# Side-chain swaps in a minibinder against Dnd system-associated protein 4

The site on Dnd system-associated protein 4, from Flavobacteriaceae, posed a problem of mixed chemistry: a binder had to cover a broad patch of aliphatic and aromatic side chains while accommodating the charged residues around it. All structures and binding outcomes described here came from computational prediction, not measurement.

Target sequence: MSLVAELSDKRLKYKITHRKSIMDRFSDVQGSQRTIDRKYFSQLWESYTWAAIIGFINDKRVPLGSGGIDNAFKFSVIYNNGGELADALILLALSKSKKGYKVLIDADEIIKVIEEYANGGFEIIQSKLREDDSYFNNPDAFIEELLERKDD

Starting binder sequence: MKELLKKVKEMLSSLEELFEAFKEEEKKEKGKPLGPSGAFALAMVLGIKEIYDEAKEILEEEEEKEKKK

In silico complex, binder last:
Amino acid sequence: MSLVAELSDKRLKYKITHRKSIMDRFSDVQGSQRTIDRKYFSQLWESYTWAAIIGFINDKRVPLGSGGIDNAFKFSVIYNNGGELADALILLALSKSKKGYKVLIDADEIIKVIEEYANGGFEIIQSKLREDDSYFNNPDAFIEELLERKDD
Amino acid sequence: MKELLKKVKEMLSSLEELFEAFKEEEKKEKGKPLGPSGAFALAMVLGIKEIYDEAKEILEEEEEKEKKK
């Protein structure tokens, strides 16, 4: 069984508290009319991928825990719509897993690493929104999060 | 191990294609200020570049080990 085949049906999970506050807020899924929020994403997987990258950059990996968790989408959604972004997430798992190259034969571990870094990224985004609810209305905020980790 | 190293090389090449596509898009927009979608695209590419760099270092370390076997 190829790695892509094993990953395709695995679902990425998230804490329910992040669904409305971040993912739905910044994604125009099903044509949401949120006139006060800037819609940077057309699909949920985009905001999820963004959170995972923020978590990676800030080296913030947070386990999901046992309560308030839901399935977002299958990993195949990223392959089918994001192309190279799916490879980036697999490589994220390679770079951050304690299993080394063995992670590449362990689809569950790949998913776990991605989920936990996305959860870390969601926490960072949520913290910024609590400080300034309009922080991400300026698109430069997305760049500043990456540059700030690099200088820190 | 050889098969896993090949898989990593393929994924790194996939990201290299993404970076080249982004550079071509930047050339078309040279001298123009970034709009909202441009700033987001740049942020994503910068983050992906960090992933690429870390994964490439891991690949190079494993290739060095394989040479010595």

The 69-residue binder laid two helices across the site. The first ran from target Y101 past L91 to E84, and the second from target P139 past W50 to K96. Each mutant carried swaps in the binder and was compared with the incumbent, the best design up to that point.

## M to H at position 11, S to K at position 14

This mutant was strongly disfavored by the calculation and had no reliable pose. On the first helix, binder M11 had packed against target D87, I90 and L91, while S14 had hydrogen-bonded to target D87. A polar ring may have suited the nonpolar contacts poorly, but either swap could have been responsible.

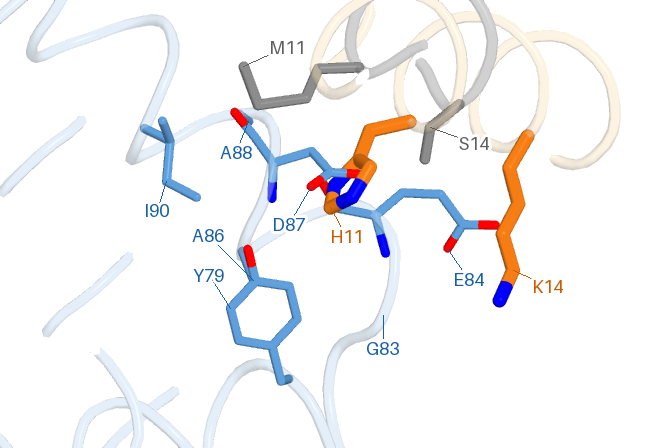
M to H at position 11 and S to K at position 14, overlaid on the earlier pose near target E84, D87 and I90, with old side chains gray, new ones orange and target residues blue. Throughout, dashed lines are the polar contacts of just the one model drawn; the text follows the consensus of the predictions, so the two can differ.

## M to V at position 44, I to Y at position 58

Predicted affinity decreased. Binder M44, on the second helix, had packed against target W50 and I53; the shorter valine lost W50 and only grazed its neighbors. Binder Y58 gave up target S95 but hydrogen-bonded to the backbone of Y101. That bond may not have repaid the lost packing.

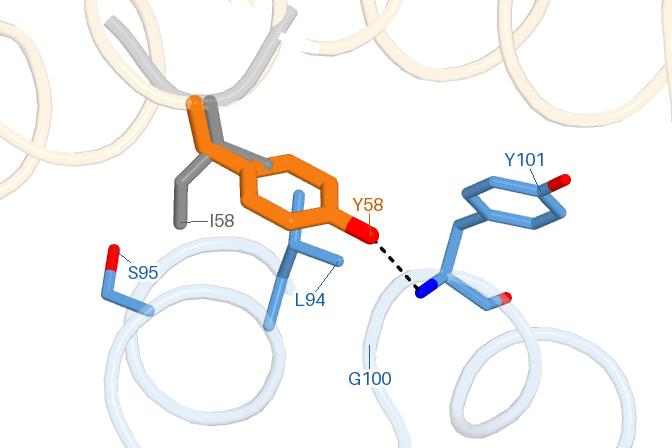
I to Y at position 58, beside target L94, S95, G100 and Y101.

## M to Q at position 11, F to A at position 40

The pair was predicted to be severely damaging, and no dependable complex emerged. Glutamine put a polar amide where methionine had met target I90 and L91. Alanine removed a ring that had rested on target F41, W50 and F142. This mutant alone could not separate the two effects.

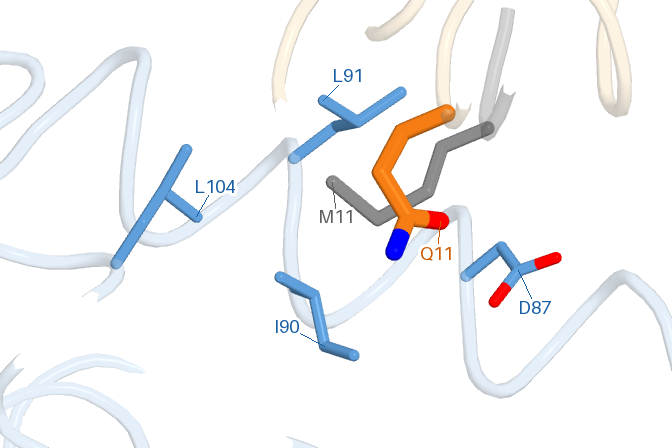
M to Q at position 11, among target D87, I90, L91 and L104.

## L to N at position 5, L to W at position 15

These swaps were computed to be unfavorable. Binder N5 kept leucine's contact with target Y101 and added a hydrogen bond. Binder W15 bonded to the backbone of target E84 but lost L91, and the bond from binder S14 to target D87 disappeared. The bulky indole may have unsettled the first helix.

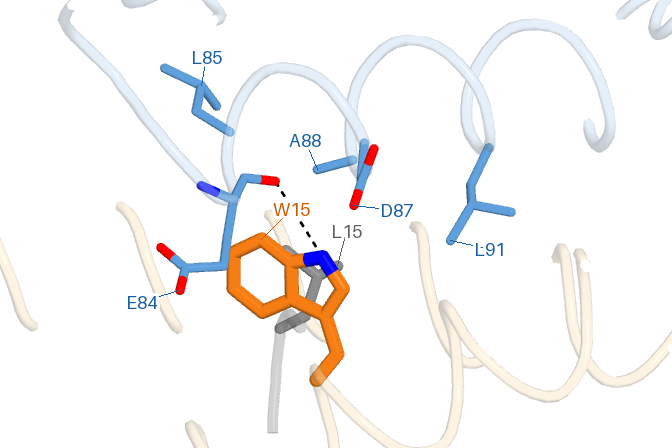
L to W at position 15, near target E84, D87, A88 and L91.

## A to I at position 43, G to F at position 47

Predicted affinity fell sharply, leaving no trustworthy pose. Binder A43 had packed against target F142 and I143, and G47 had lightly brushed target I53 and I57. Enlarging both plausibly crowded the second helix off the surface.

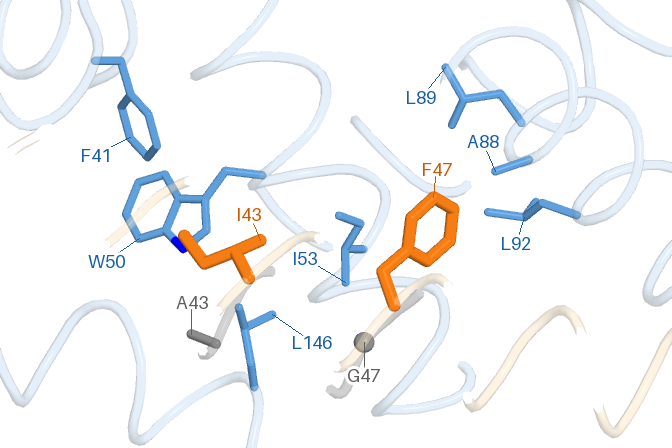
A to I at position 43 and G to F at position 47, near target W50, I53, L92 and L146.

## F to A at position 40, E to M at position 62

This mutant was predicted to improve binding and became the incumbent. Binder A40 packed against target Y40 and F41, giving up W50 and F142, while M62 retained glutamate's contact with target Y101. Binder L42 gained target I143, and M44 gained target L85. The smaller side chain may have let the helix reseat, although methionine could also have suited the aromatic ring better. Because A40 was acceptable here, glutamine at position 11 became the likelier cause of the earlier failure.

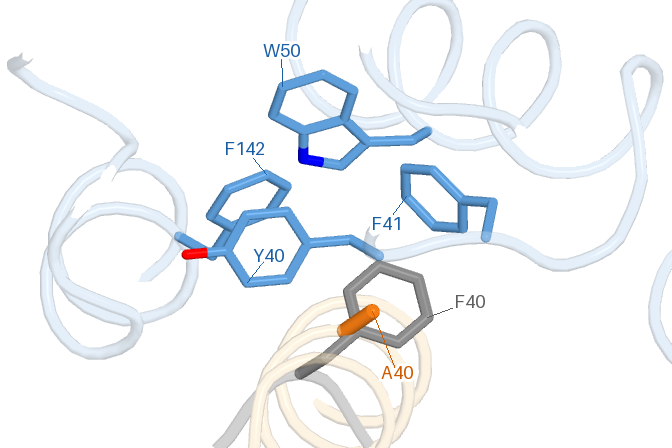
F to A at position 40, beside target Y40, F41, W50 and F142.

## G to T at position 35, E to Q at position 50

The swaps were predicted to be tolerated, without gain, and were not retained. In the binder's loop, T35 lost glycine's faint contact with target P139. Binder Q50 still packed against target I57 and added a hydrogen bond to the backbone of L146, suggesting that charge was dispensable here.

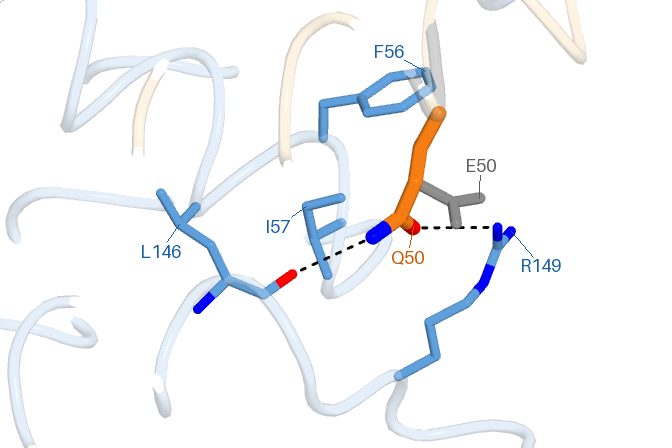
E to Q at position 50, near target F56, I57, L146 and R149.

## V to H at position 8, E to G at position 50

The calculation heavily disfavored this mutant and could not place it reliably. Binder V8 had packed against target L94, and E50 against target I57. Histidine brought polarity to a nonpolar contact, while glycine removed a side chain and may have weakened the helix.

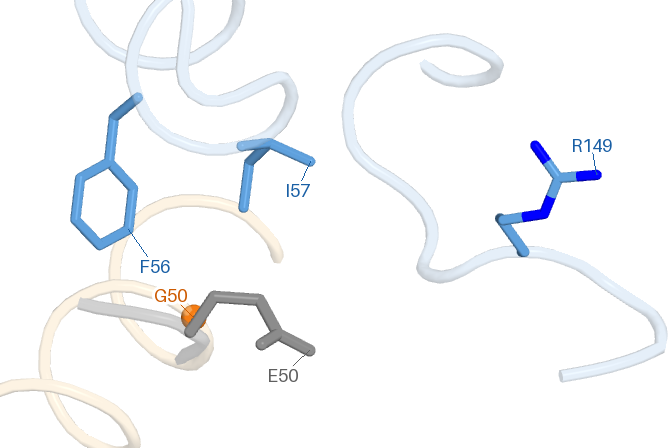
E to G at position 50, near target F56, I57 and R149.

## L to W at position 15, P to R at position 36

This combination was predicted to impair binding greatly. Binder R36 preserved proline's packing against target R38 and Y40 and added hydrogen bonds to the backbones of R38 and N137. Binder W15, however, lost target A88 and L91 and scarcely reached E84. The bond from binder S14 to target D87 vanished again, implicating tryptophan.

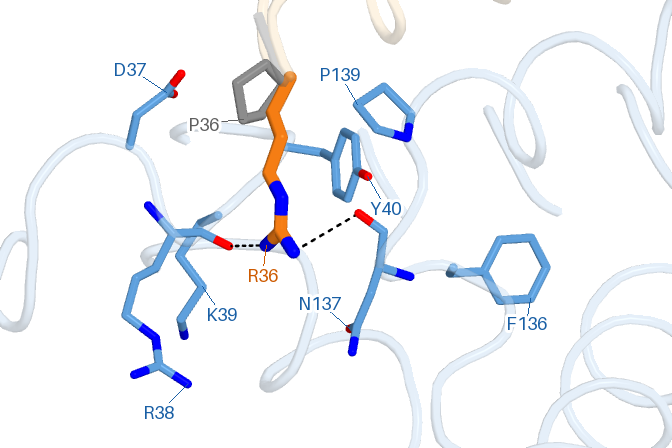
P to R at position 36, near target R38, Y40 and N137.

## A to W at position 43, M to F at position 44

Predicted affinity was essentially unchanged, and the incumbent stood. Binder W43 added target W50, I53 and I54 to alanine's contacts with F142 and L146. Binder F44 kept methionine's partners and added target F41. This region evidently had room for aromatic rings, but the contacts did not explain the absence of a gain.

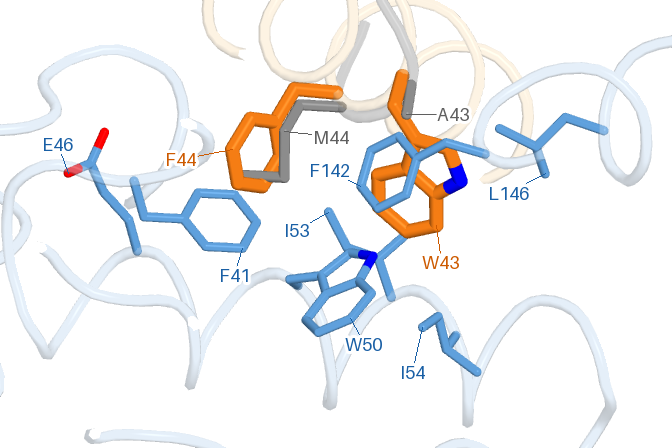
A to W at position 43 and M to F at position 44, among target F41, W50, I53, F142 and L146.

## S to P at position 37, A to G at position 43

The calculation favored this mutant, which replaced the incumbent. Binder S37 had merely skimmed target Y40, whereas P37 packed against target R38. Binder G43 lost alanine's packing against target F142 and L146, but A39 gained target I143 and A40 gained target F142. Proline may have steadied the start of the helix, or glycine allowed a closer approach; neither was tested alone.

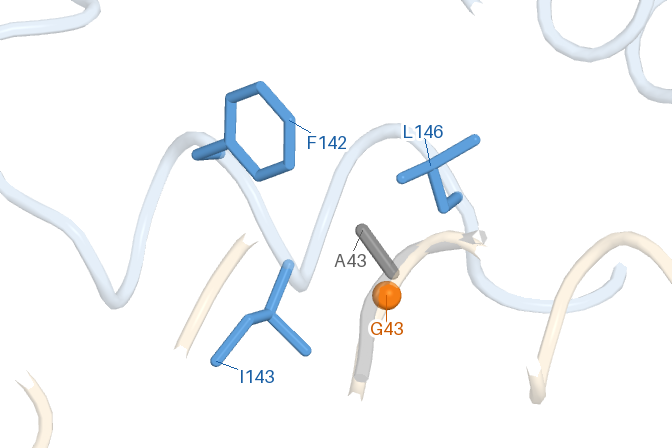
A to G at position 43, facing target F142, I143 and L146.

## P to Y at position 37, I to P at position 48

These swaps were computed to be highly unfavorable. Binder Y37 lost target R38 and only brushed Y40. Binder P48 kept target I53 and A88 but lost L85. Proline lacks a backbone amide hydrogen and, in mid-helix, probably distorted the binder.

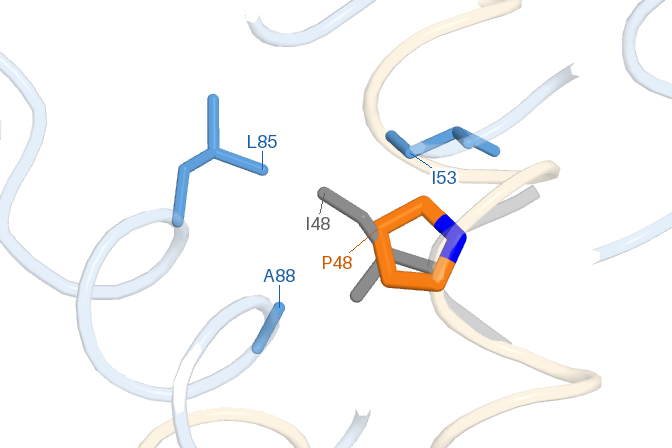
I to P at position 48, beside target I53, L85 and A88.

## M to L at position 11, G to Q at position 38

The calculation rated this mutant about level with the incumbent, which remained. Binder L11 reproduced methionine's packing against target D87, I90 and L91, consistent with a preference for nonpolar side chains. Neither glycine nor glutamine at position 38 made lasting contact with the target.

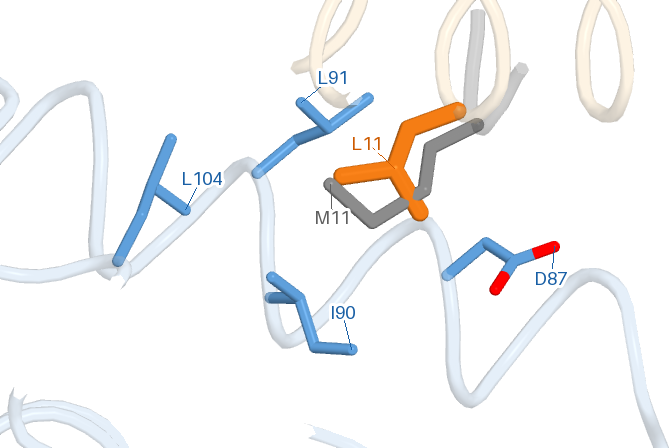
M to L at position 11, among target D87, I90, L91 and L104.

## M to L at position 11, E to K at position 54

Again, predicted affinity hardly moved, and neither swap was kept. Binder L11 made the same contacts as before. Binder K54 exchanged glutamate's packing against target F56 and salt bridge with K96 for contact with S95. The bridge therefore appeared to contribute little.

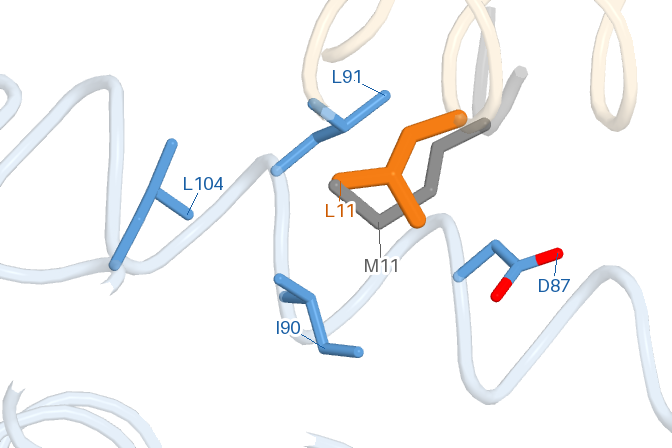
M to L at position 11 in this mutant, with target D87, I90, L91 and L104.

## L to N at position 15, G to N at position 43

A large decrease in affinity was predicted, with no credible pose. Binder L15 had packed against target E84, A88 and L91, and G43 had lain close to target I143 and L146. Both swaps set amides against largely nonpolar surfaces, where shedding water was probably costly.

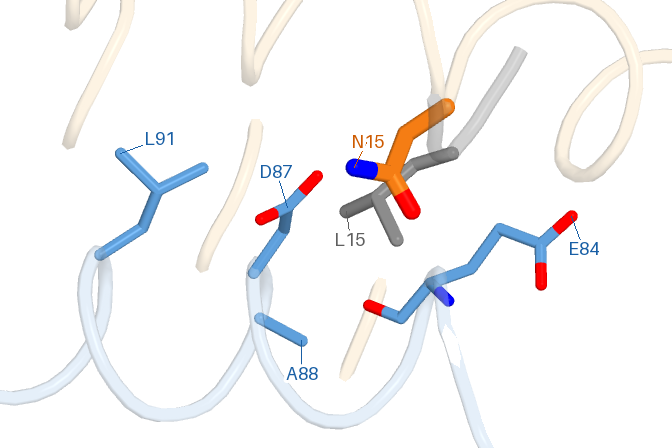
L to N at position 15, near target E84, D87, A88 and L91.

## L to H at position 12, A to D at position 40

This mutant was predicted to be very damaging, and its placement was uncertain. Binder L12 had packed against target L91, and A40 against target Y40, F41 and F142. Histidine beside leucine, or a carboxylate among aromatic rings, could each have explained the result.

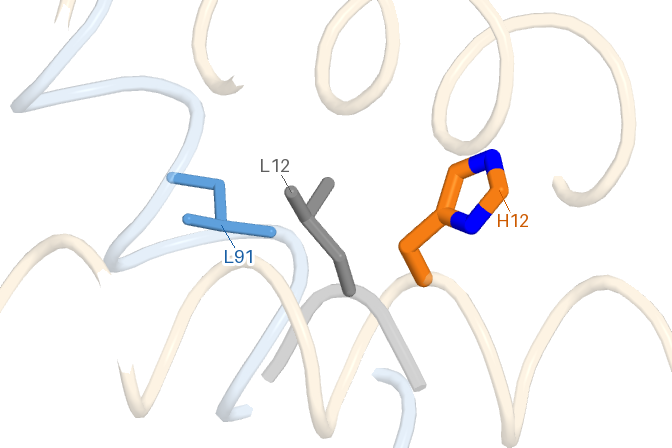
L to H at position 12, overlaid on the earlier pose beside target L91.

## The final design

The best design combined S to P at position 37, F to A at position 40, A to G at position 43 and E to M at position 62. It was favored over the start by a wide margin, with a confidently predicted interface.

Final binder sequence: MKELLKKVKEMLSSLEELFEAFKEEEKKEKGKPLGPPGAAALGMVLGIKEIYDEAKEILEEMEEKEKKK

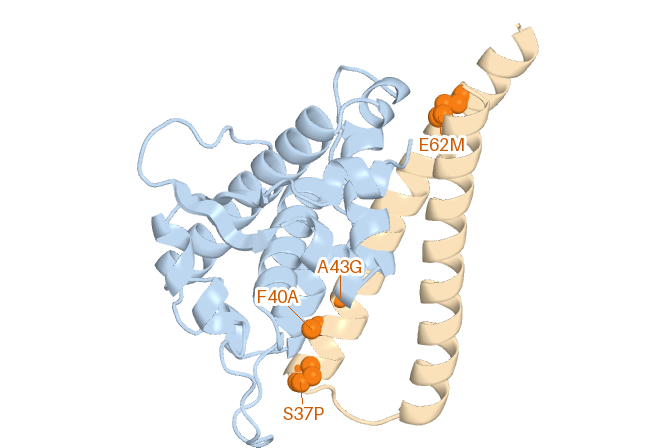
The final complex, with the target pale blue, the binder pale orange and side chains differing from the start as orange spheres.

## What the predictions favored

On the first helix, the predictions favored aliphatic side chains at binder positions 8, 11, 12 and 15, covering target I90, L91 and L94, with S14 bonded to target D87. Methionine and leucine both served at position 11.

On the second helix, they favored binder P37 against target R38, A40 against the aromatic cluster, and glycine at position 43, although tryptophan was tolerated there alongside F44. A large nonpolar residue at position 44 covered target W50 and I53. Binder I48, I51 and I58 continued the hydrophobic face, ending with M62 on target Y101. Positions 35, 38, 50 and 54 accepted the polar replacements tried.

Disfavored mutants carried polar residues at positions 8, 11, 12, 15, 40 or 43, tryptophan at 15, valine at 44, phenylalanine at 47, proline at 48 or glycine at 50. Because swaps came in pairs, these individual assignments remained inferences. Added hydrogen bonds did not rescue mutants that lost nonpolar packing.